# Fitting a nanobody to the RelE surface

A glutamate juts from a β-strand of the mRNA interferase RelE, from Pseudomonadota, placing a negative charge beside a patch of hydrophobic side chains. Here we compare nanobody variants that cover this mixed surface. Every structure is a computer model, and every effect on binding is predicted from those models, not measured.

The target sequence: MIYSIEFDERALKEWKKLDSSIRDQFKNKLKKLQKNPHVESARLHGELSSCYKIKLRSSGYRLVYQVIHSEIVIFVIAIGKREASTAYTAANTRLVK

The starting nanobody: EVQLLESGGGEVQPGGSLRLSCAASGFELRDYAMSWYRQAPGKQREWVSVIYVFGDTFYAESVKGRFTISRDNAKNTLYLQMSSLRAEDTAVYYCVRISLGLGGRIPERVLYWGQGTLVTVKP

The two are predicted to dock like this:
């Protein structure tokens, strides 16, 4: 089973603003997740418990994705820098229920 | 105003080749999974091929090795290169944009369909 990768429209705008090296790093990590996107150590909590994070340690960027199993989708819902908690705040407003 | 306009259909001999095009407007093709479907006379619509956002491609078993999906992001155009055509490939071919609909309580696929282009393989 291979999960497709799709973007929330707002996350797509954030993606397009990234430097190409950051996009490539996230792309590589997302492609590795397509066979199994459930990485328990990366799982978020509370209302974001269906979501996971990808961290890029050197750049400080975080990407939040939601696993939508019924549609076999890794749904990217927010991208932002760690310091402002921007990605997590955005993910909470964009979460698919 | 999502619009998909297929072209390139026609009559071709068995073993021949044909290239289908799908001009997209109202959105950027590179941002979405794009697919080809076909429907032969009297049969159910069937999936043919898909190209995902990151460029990975997949094919129905019946067309593997003979068909190639591709896109030209500068022209906002999706392609299906067909070769080694057979009578069973005769169908109306549809260009499809695939997205996830998030406006309701339950996520569901939202498919935007073109009008189709007829491919006839004559033996």
């Amino acid at each position: 089973m291979i999960y497709s990768i799709e973007f929330d429209e707002r996350a797509l705008k954030e993606w397009k603003k990234l430097d190409s090296s950051i996009r490539d790093q996230f792309k590589n990590k997302l492609k590795k997740l397509q066979k199994n996107p459930h990485v328990e150590s990366a799982r978020l909590h509370g209302e974001l418990s269906s979501c996971y994070k990808i961290k890029l340690r050197s750049s400080g960027y975080r990407l939040v994705y939601q696993v939508i199993h019924s549609e076999i989708v890794i749904f990217v819902i927010a991208i932002g820098k760690r310091e402002a908690s921007t990605a997590y705040t955005a993910a909470n407003t964009r979460l698919v229920k | 105003e999502v619009q998909l306009l297929e072209s390139g259909g026609g009559e071709v001999q068995p073993g021949g080749s044909l290239r289908l095009s799908c001009a997209a407007s109202g959105f950027e093709l590179r941002d979405y999974a794009m697919s080809w479907y076909r429907q032969a006379p009297g049969k159910q619509r069937e999936w043919v091929s898909v190209i995902y956002v990151f460029g990975d491609t997949f094919y129905a078993e019946s067309v593997k090795g003979r068909f190639t999906i591709s896109r030209d992001n500068a022209k906002n155009t999706l392609y299906l290169q067909m070769s080694s055509l057979r009578a069973e490939d005769t169908a109306v071919y549809y260009c499809v944009r695939i997205s996830l609909g998030l406006g309701g309580r339950i996520p569901e696929r939202v498919l935007y369909w073109g009008q189709g282009t007829l491919v006839t393989v004559k033996p």

Residues are numbered sequentially along each chain, not by an antibody scheme. That glutamate is RelE's Glu6, and the nanobody's CDR3 loop meets it with Arg109. Nearby, CDR1 faces the target's helical Leu12 and Lys16, while CDR2 sets Phe54 between a strand and another helix. Each candidate is made from the best design so far, the baseline.

## D56S, L100P and R109N

Do these mutations make the nanobody stickier to RelE? No, it is predicted to be far less sticky, and the baseline stays.

In the baseline, Asp56 forms a salt bridge with the target's Lys31. Leu100 rests on RelE's Glu71 and Phe75 and hydrogen-bonds to Glu6 through its backbone, while Arg109 pairs with both glutamates. The candidate removes two charges and a backbone NH, and it cannot be placed reliably on the target. Any of the three mutations could be responsible.

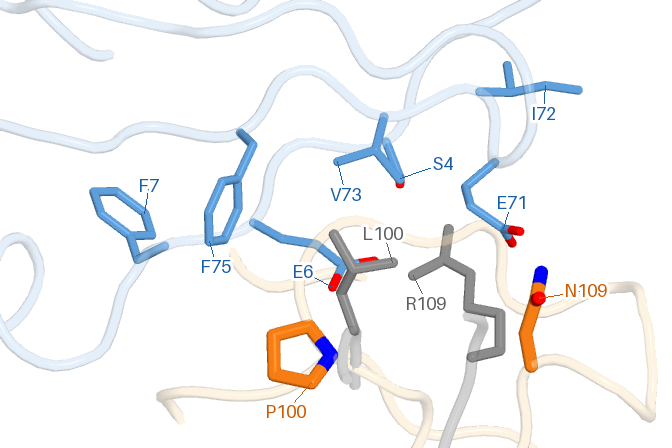
L100P and R109N laid onto the baseline pose, with old side chains gray, new ones orange, and target residues including Glu6, Glu71 and Phe75 blue. In every panel, a dashed line is a polar contact in that particular model; the text counts only contacts that most of the models share.

## D31R and L102K

Would this pair leave the nanobody binding any differently? Yes, far more weakly in the prediction, so it is dropped.

Asp31 normally pairs with RelE's Lys16, and Leu102 lies against the target's Phe75 and Val96. No dependable pose emerges for the candidate. Arginine facing a lysine and a charge on a greasy patch are both plausible costs.

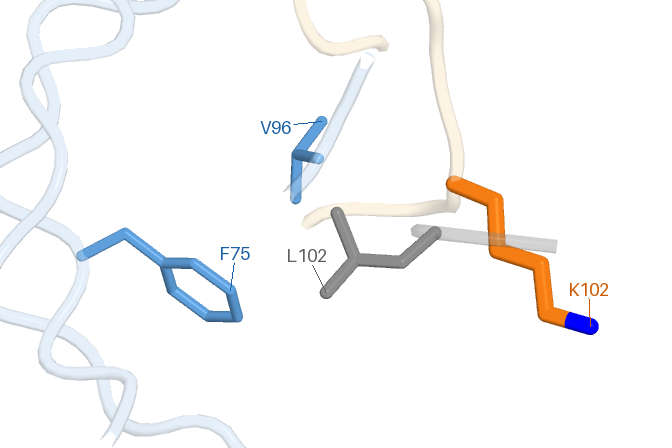
L102K laid onto the baseline pose, beside RelE's Phe75 and Val96.

## Y32N

Does Y32N help or harm? It harms predicted binding badly, and the tyrosine stays.

Tyr32, in CDR1, hydrogen-bonds to the target's Glu9. With asparagine, the binding geometry becomes uncertain. Asparagine is polar but much smaller, so the loop may miss the bulk of the aromatic ring.

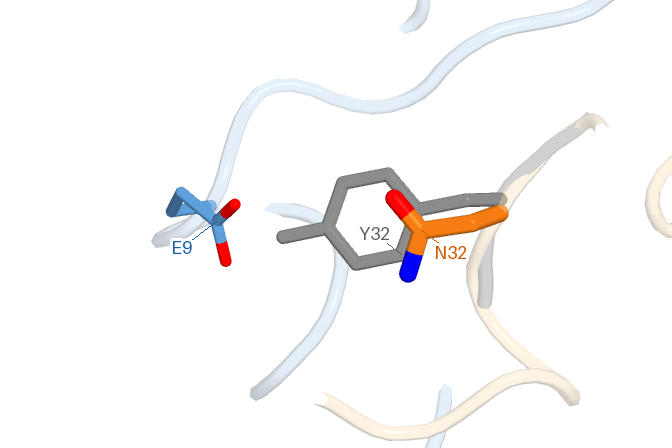
Y32N overlaid on the baseline pose, near RelE's Glu9.

## D31R, Y52F and R109G

Is this candidate better, worse or the same? Its computed binding is far worse, and it is set aside.

It gives up Asp31's salt bridge to RelE's Lys16 and Arg109's bridges to Glu6 and Glu71. It also trims the hydroxyl from Tyr52, which sits against the target's Ser4. The lost charge pairs seem the likelier cause, but there is no trustworthy pose to check.

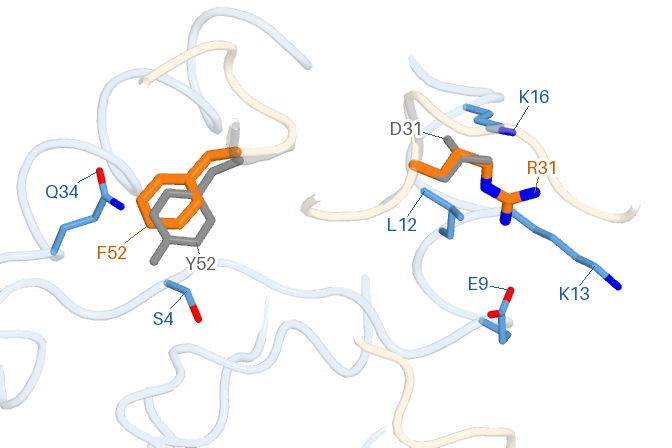
D31R and Y52F on the baseline pose, with target residues including Ser4, Leu12 and Lys16.

## R105E and R109N

How does this CDR3 pair stack up against the baseline? It falls far behind on predicted binding and is not kept.

Arg105 only grazes RelE's Lys97, whereas Arg109 makes two salt bridges and hydrogen-bonds to the target's Ser4 and the backbone of Glu71. A short, neutral asparagine is unlikely to replace that network. Still, the candidate has no clear pose, and R105E may contribute.

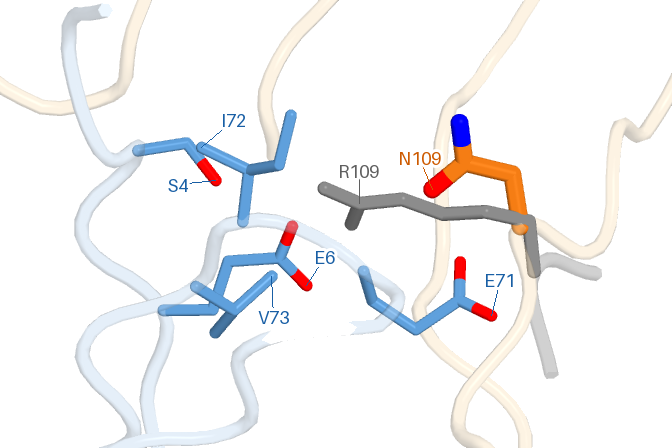
R109N laid onto the baseline pose, near RelE's Ser4, Glu6 and Glu71.

## R105G

Does R105G raise binding? It doesn't; predicted binding is flat, and the baseline stands.

Arginine's faint contact with RelE's Lys97 gives way to an equally faint one between glycine and the target's Leu95. This long side chain apparently adds little.

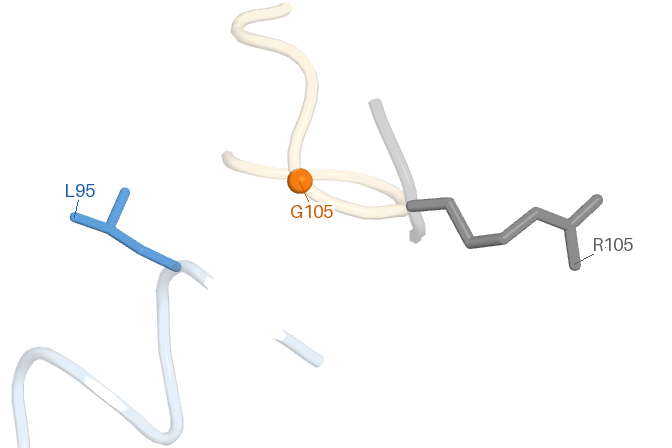
R105G near RelE's Leu95, with the old binder laid onto the new pose.

## D31Q

Does D31Q make the nanobody stickier? No, it is modelled as much less sticky, so Asp31 remains.

The aspartate leans on RelE's Leu12 as well as pairing with Lys16. Glutamine yields no convincing pose. It probably loses the charge attraction without supplying enough packing in return.

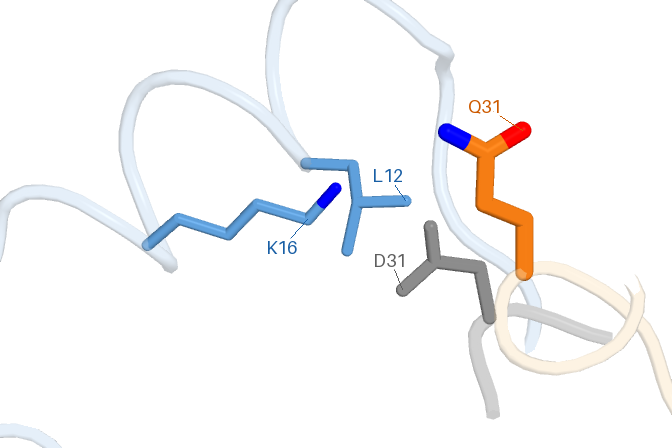
D31Q with the target's Leu12 and Lys16.

## Y52L, R105G and I106S

Would these three leave binding any different? Yes, it is predicted to be stronger, and all three enter the baseline.

Leu52 sits against RelE's Ser4 as the tyrosine did, and the nanobody's Phe58 gains a contact with the target's Ile2. Position 105 still just brushes RelE's Lys97, and position 106 has no lasting contact before or after. The smaller leucine may let CDR2 settle closer, though its effect is not isolated.

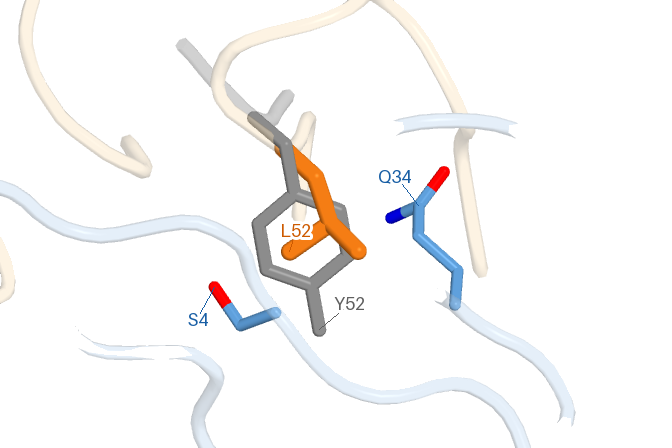
Y52L with RelE's Ser4 and Gln34.

## I98E

Is I98E a help or a harm? It helps predicted binding and is carried forward.

Ile98, in CDR3, makes no persistent target contact, and Glu98 only skims RelE's Glu6. Two neighbouring acids hardly explain a gain. However, Tyr32 now packs against the target's Leu12, and Leu100 against its Glu6 and Val73, which suggests an indirect effect on how the loops sit.

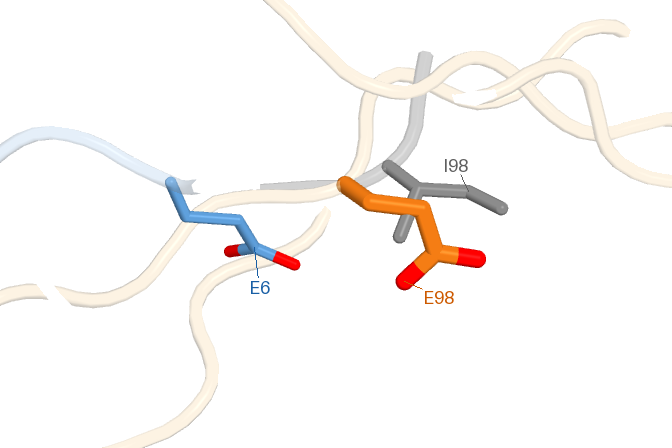
I98E beside the target's Glu6.

## D56Y

Is the D56Y candidate better, worse or the same? It is far worse by prediction, and the aspartate stays.

In this baseline, CDR2's Asp56 has only glancing contacts with RelE's Ile2 and Gln34, too little to explain so large a drop. The tyrosine candidate has no reliable pose. The ring may crowd this edge, or the negative charge may matter near the target's lysines.

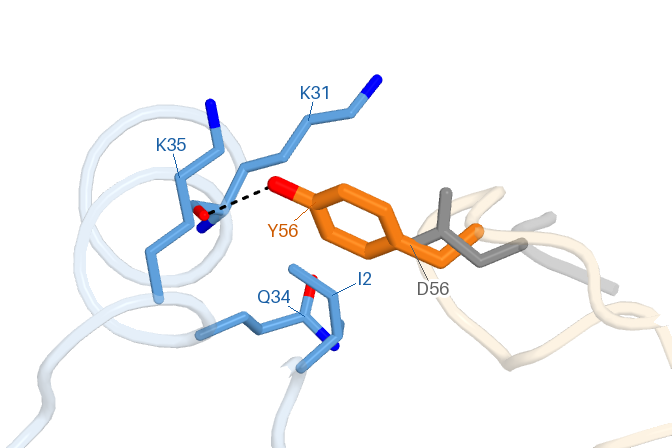
D56Y with RelE's Ile2, Lys31, Gln34 and Lys35.

## A33P

How does A33P compare with the baseline? It comes out ahead on computed binding and is adopted.

Ala33 scarcely reaches RelE's Ser4, while Pro33 packs against Glu6 on the same strand. Proline also restricts the backbone and may hold CDR1 in a useful shape. The gain comes even though Leu102 loses a contact with the target's Leu95.

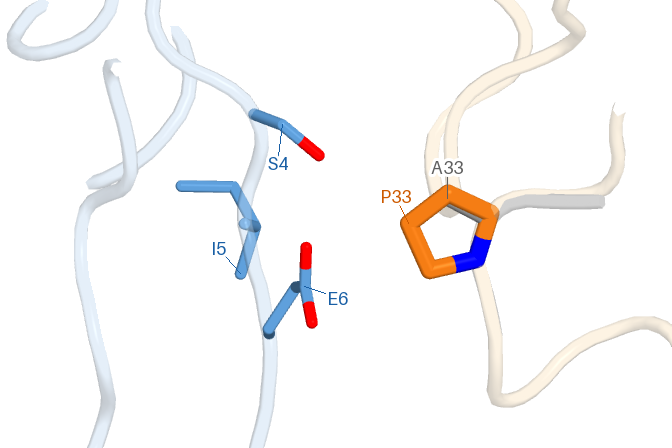
A33P with RelE's Ser4, Ile5 and Glu6.

## G101V and G103R

Do these mutations raise binding? In the prediction they do, and both join the baseline.

Neither CDR3 position holds a steady target contact, before or after. Between them, Leu102 regains its packing against RelE's Leu95, while in CDR1 Tyr32 loses its hydrogen bond to the target's Glu9. Replacing two flexible glycines may steady the loop, but neither mutation can be credited alone.

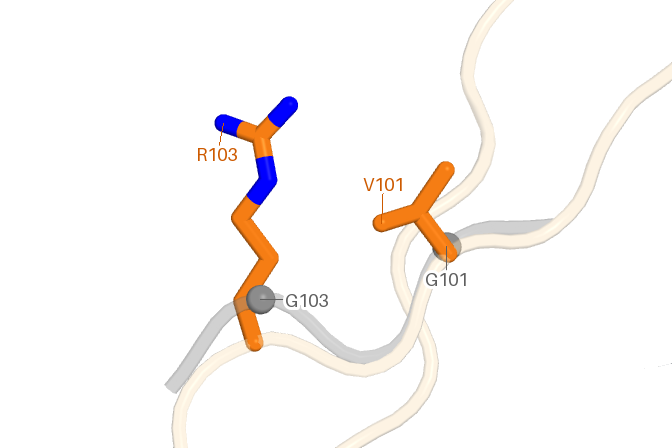
G101V and G103R, with no target residue close enough to draw.

## P107I

Does P107I make the nanobody stickier? No, it is expected to be about equally sticky, so Pro107 stays.

Both side chains lie against RelE's Ile68 and Phe75. This CDR3 position seems to need a modest hydrophobic surface more than proline's particular geometry.

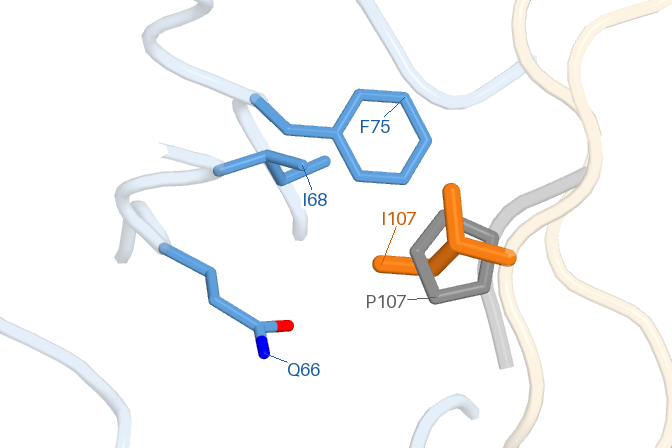
P107I with the target's Gln66, Ile68 and Phe75.

## Y32F

Would Y32F leave the nanobody binding any differently? No, predicted binding is essentially unchanged, and the baseline holds.

Either ring packs against RelE's Leu12, and the hydrogen bond to the target's Glu9 is already absent. Together with the large loss from asparagine in the starting design, this suggests that the ring matters more than its hydroxyl.

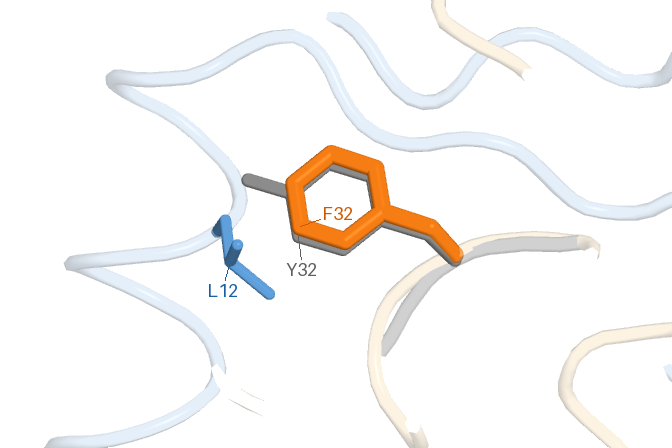
Y32F beside RelE's Leu12.

## D31Y, E98A and E108K

Do these three help or harm? Neither, really: computed binding is about level, and none is kept.

Tyr31 trades the salt bridge for packing against RelE's Lys16 and keeps contact with Leu12. Ala98 grazes the target's Glu6 as glutamate did, position 108 stays without a steady partner, and Tyr32 recovers its hydrogen bond to RelE's Glu9. An aromatic ring at position 31 may compensate where glutamine cannot, although the three effects could also cancel.

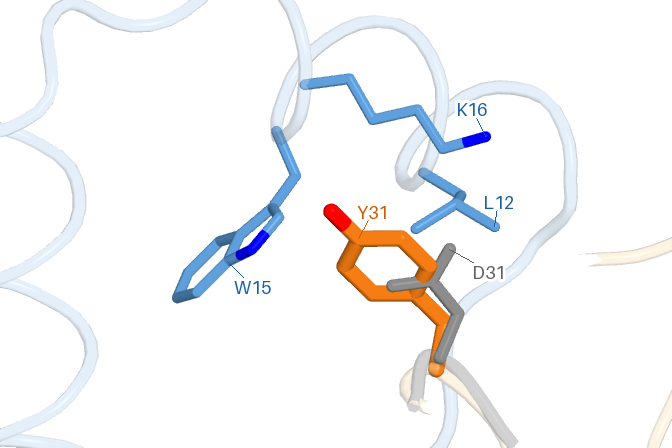
D31Y with the target's Leu12, Trp15 and Lys16.

## L52T and G104Y

How does this candidate stack up against the baseline? It is behind on predicted binding and is set aside.

Thr52 hardly reaches RelE's Ser4, where leucine packed, and Phe58 loses its contact with the target's Ile2. Tyr104 finds no stable partner, whereas glycine brushed RelE's Lys97. Looser CDR2 packing is a reasonable explanation, but losing a glycine could also strain CDR3.

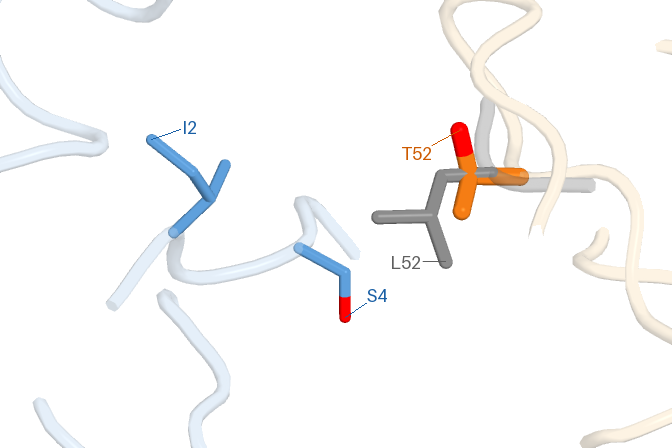
L52T with RelE's Ile2 and Ser4.

## What RelE wants from a binder

The best design is the candidate that adds G101V and G103R to Y52L, R105G, I106S, I98E and A33P. It is predicted to bind far better than the start, with a confidently modelled interface.

Its sequence: EVQLLESGGGEVQPGGSLRLSCAASGFELRDYPMSWYRQAPGKQREWVSVILVFGDTFYAESVKGRFTISRDNAKNTLYLQMSSLRAEDTAVYYCVRESLVLRGGSPERVLYWGQGTLVTVKP

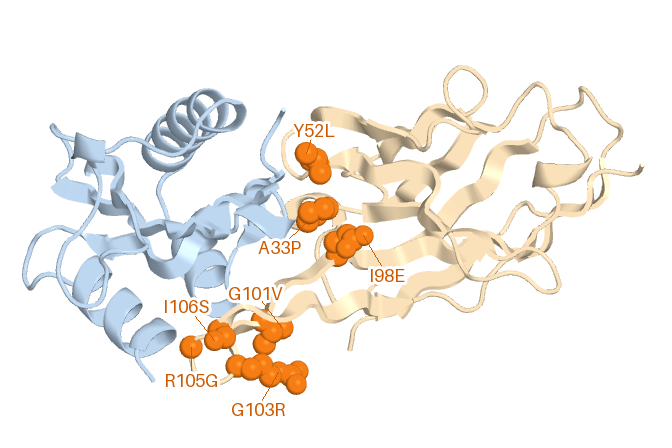
The whole final complex, with RelE pale blue, the nanobody pale orange, and side chains that differ from the start as orange spheres.

The predictions favor complementary charges at two places: the nanobody's Arg109 against RelE's Glu6 and Glu71, and its Glu28 and Asp31 against RelE's Lys16. They also favor hydrophobic cover, with Leu100, Leu102 and proline or isoleucine at 107 gathered around the target's Phe75. Phe54, never varied here, nestles among RelE's Ile5, Lys27, Leu30 and Lys31.

Elsewhere on the nanobody, the models prefer an aromatic ring at 32 for the target's Leu12, and Pro33, Leu52 and Phe58 along its Glu6, Ser4 and Ile2. CDR3 residues with little target contact also matter, probably by shaping the loop. The changes to avoid, by these predictions, are glutamine at 31, asparagine at 32 and tyrosine at 56. Replacing Arg109, or introducing Arg31, Pro100 or Lys102, also looks risky, though each appears only alongside other mutations.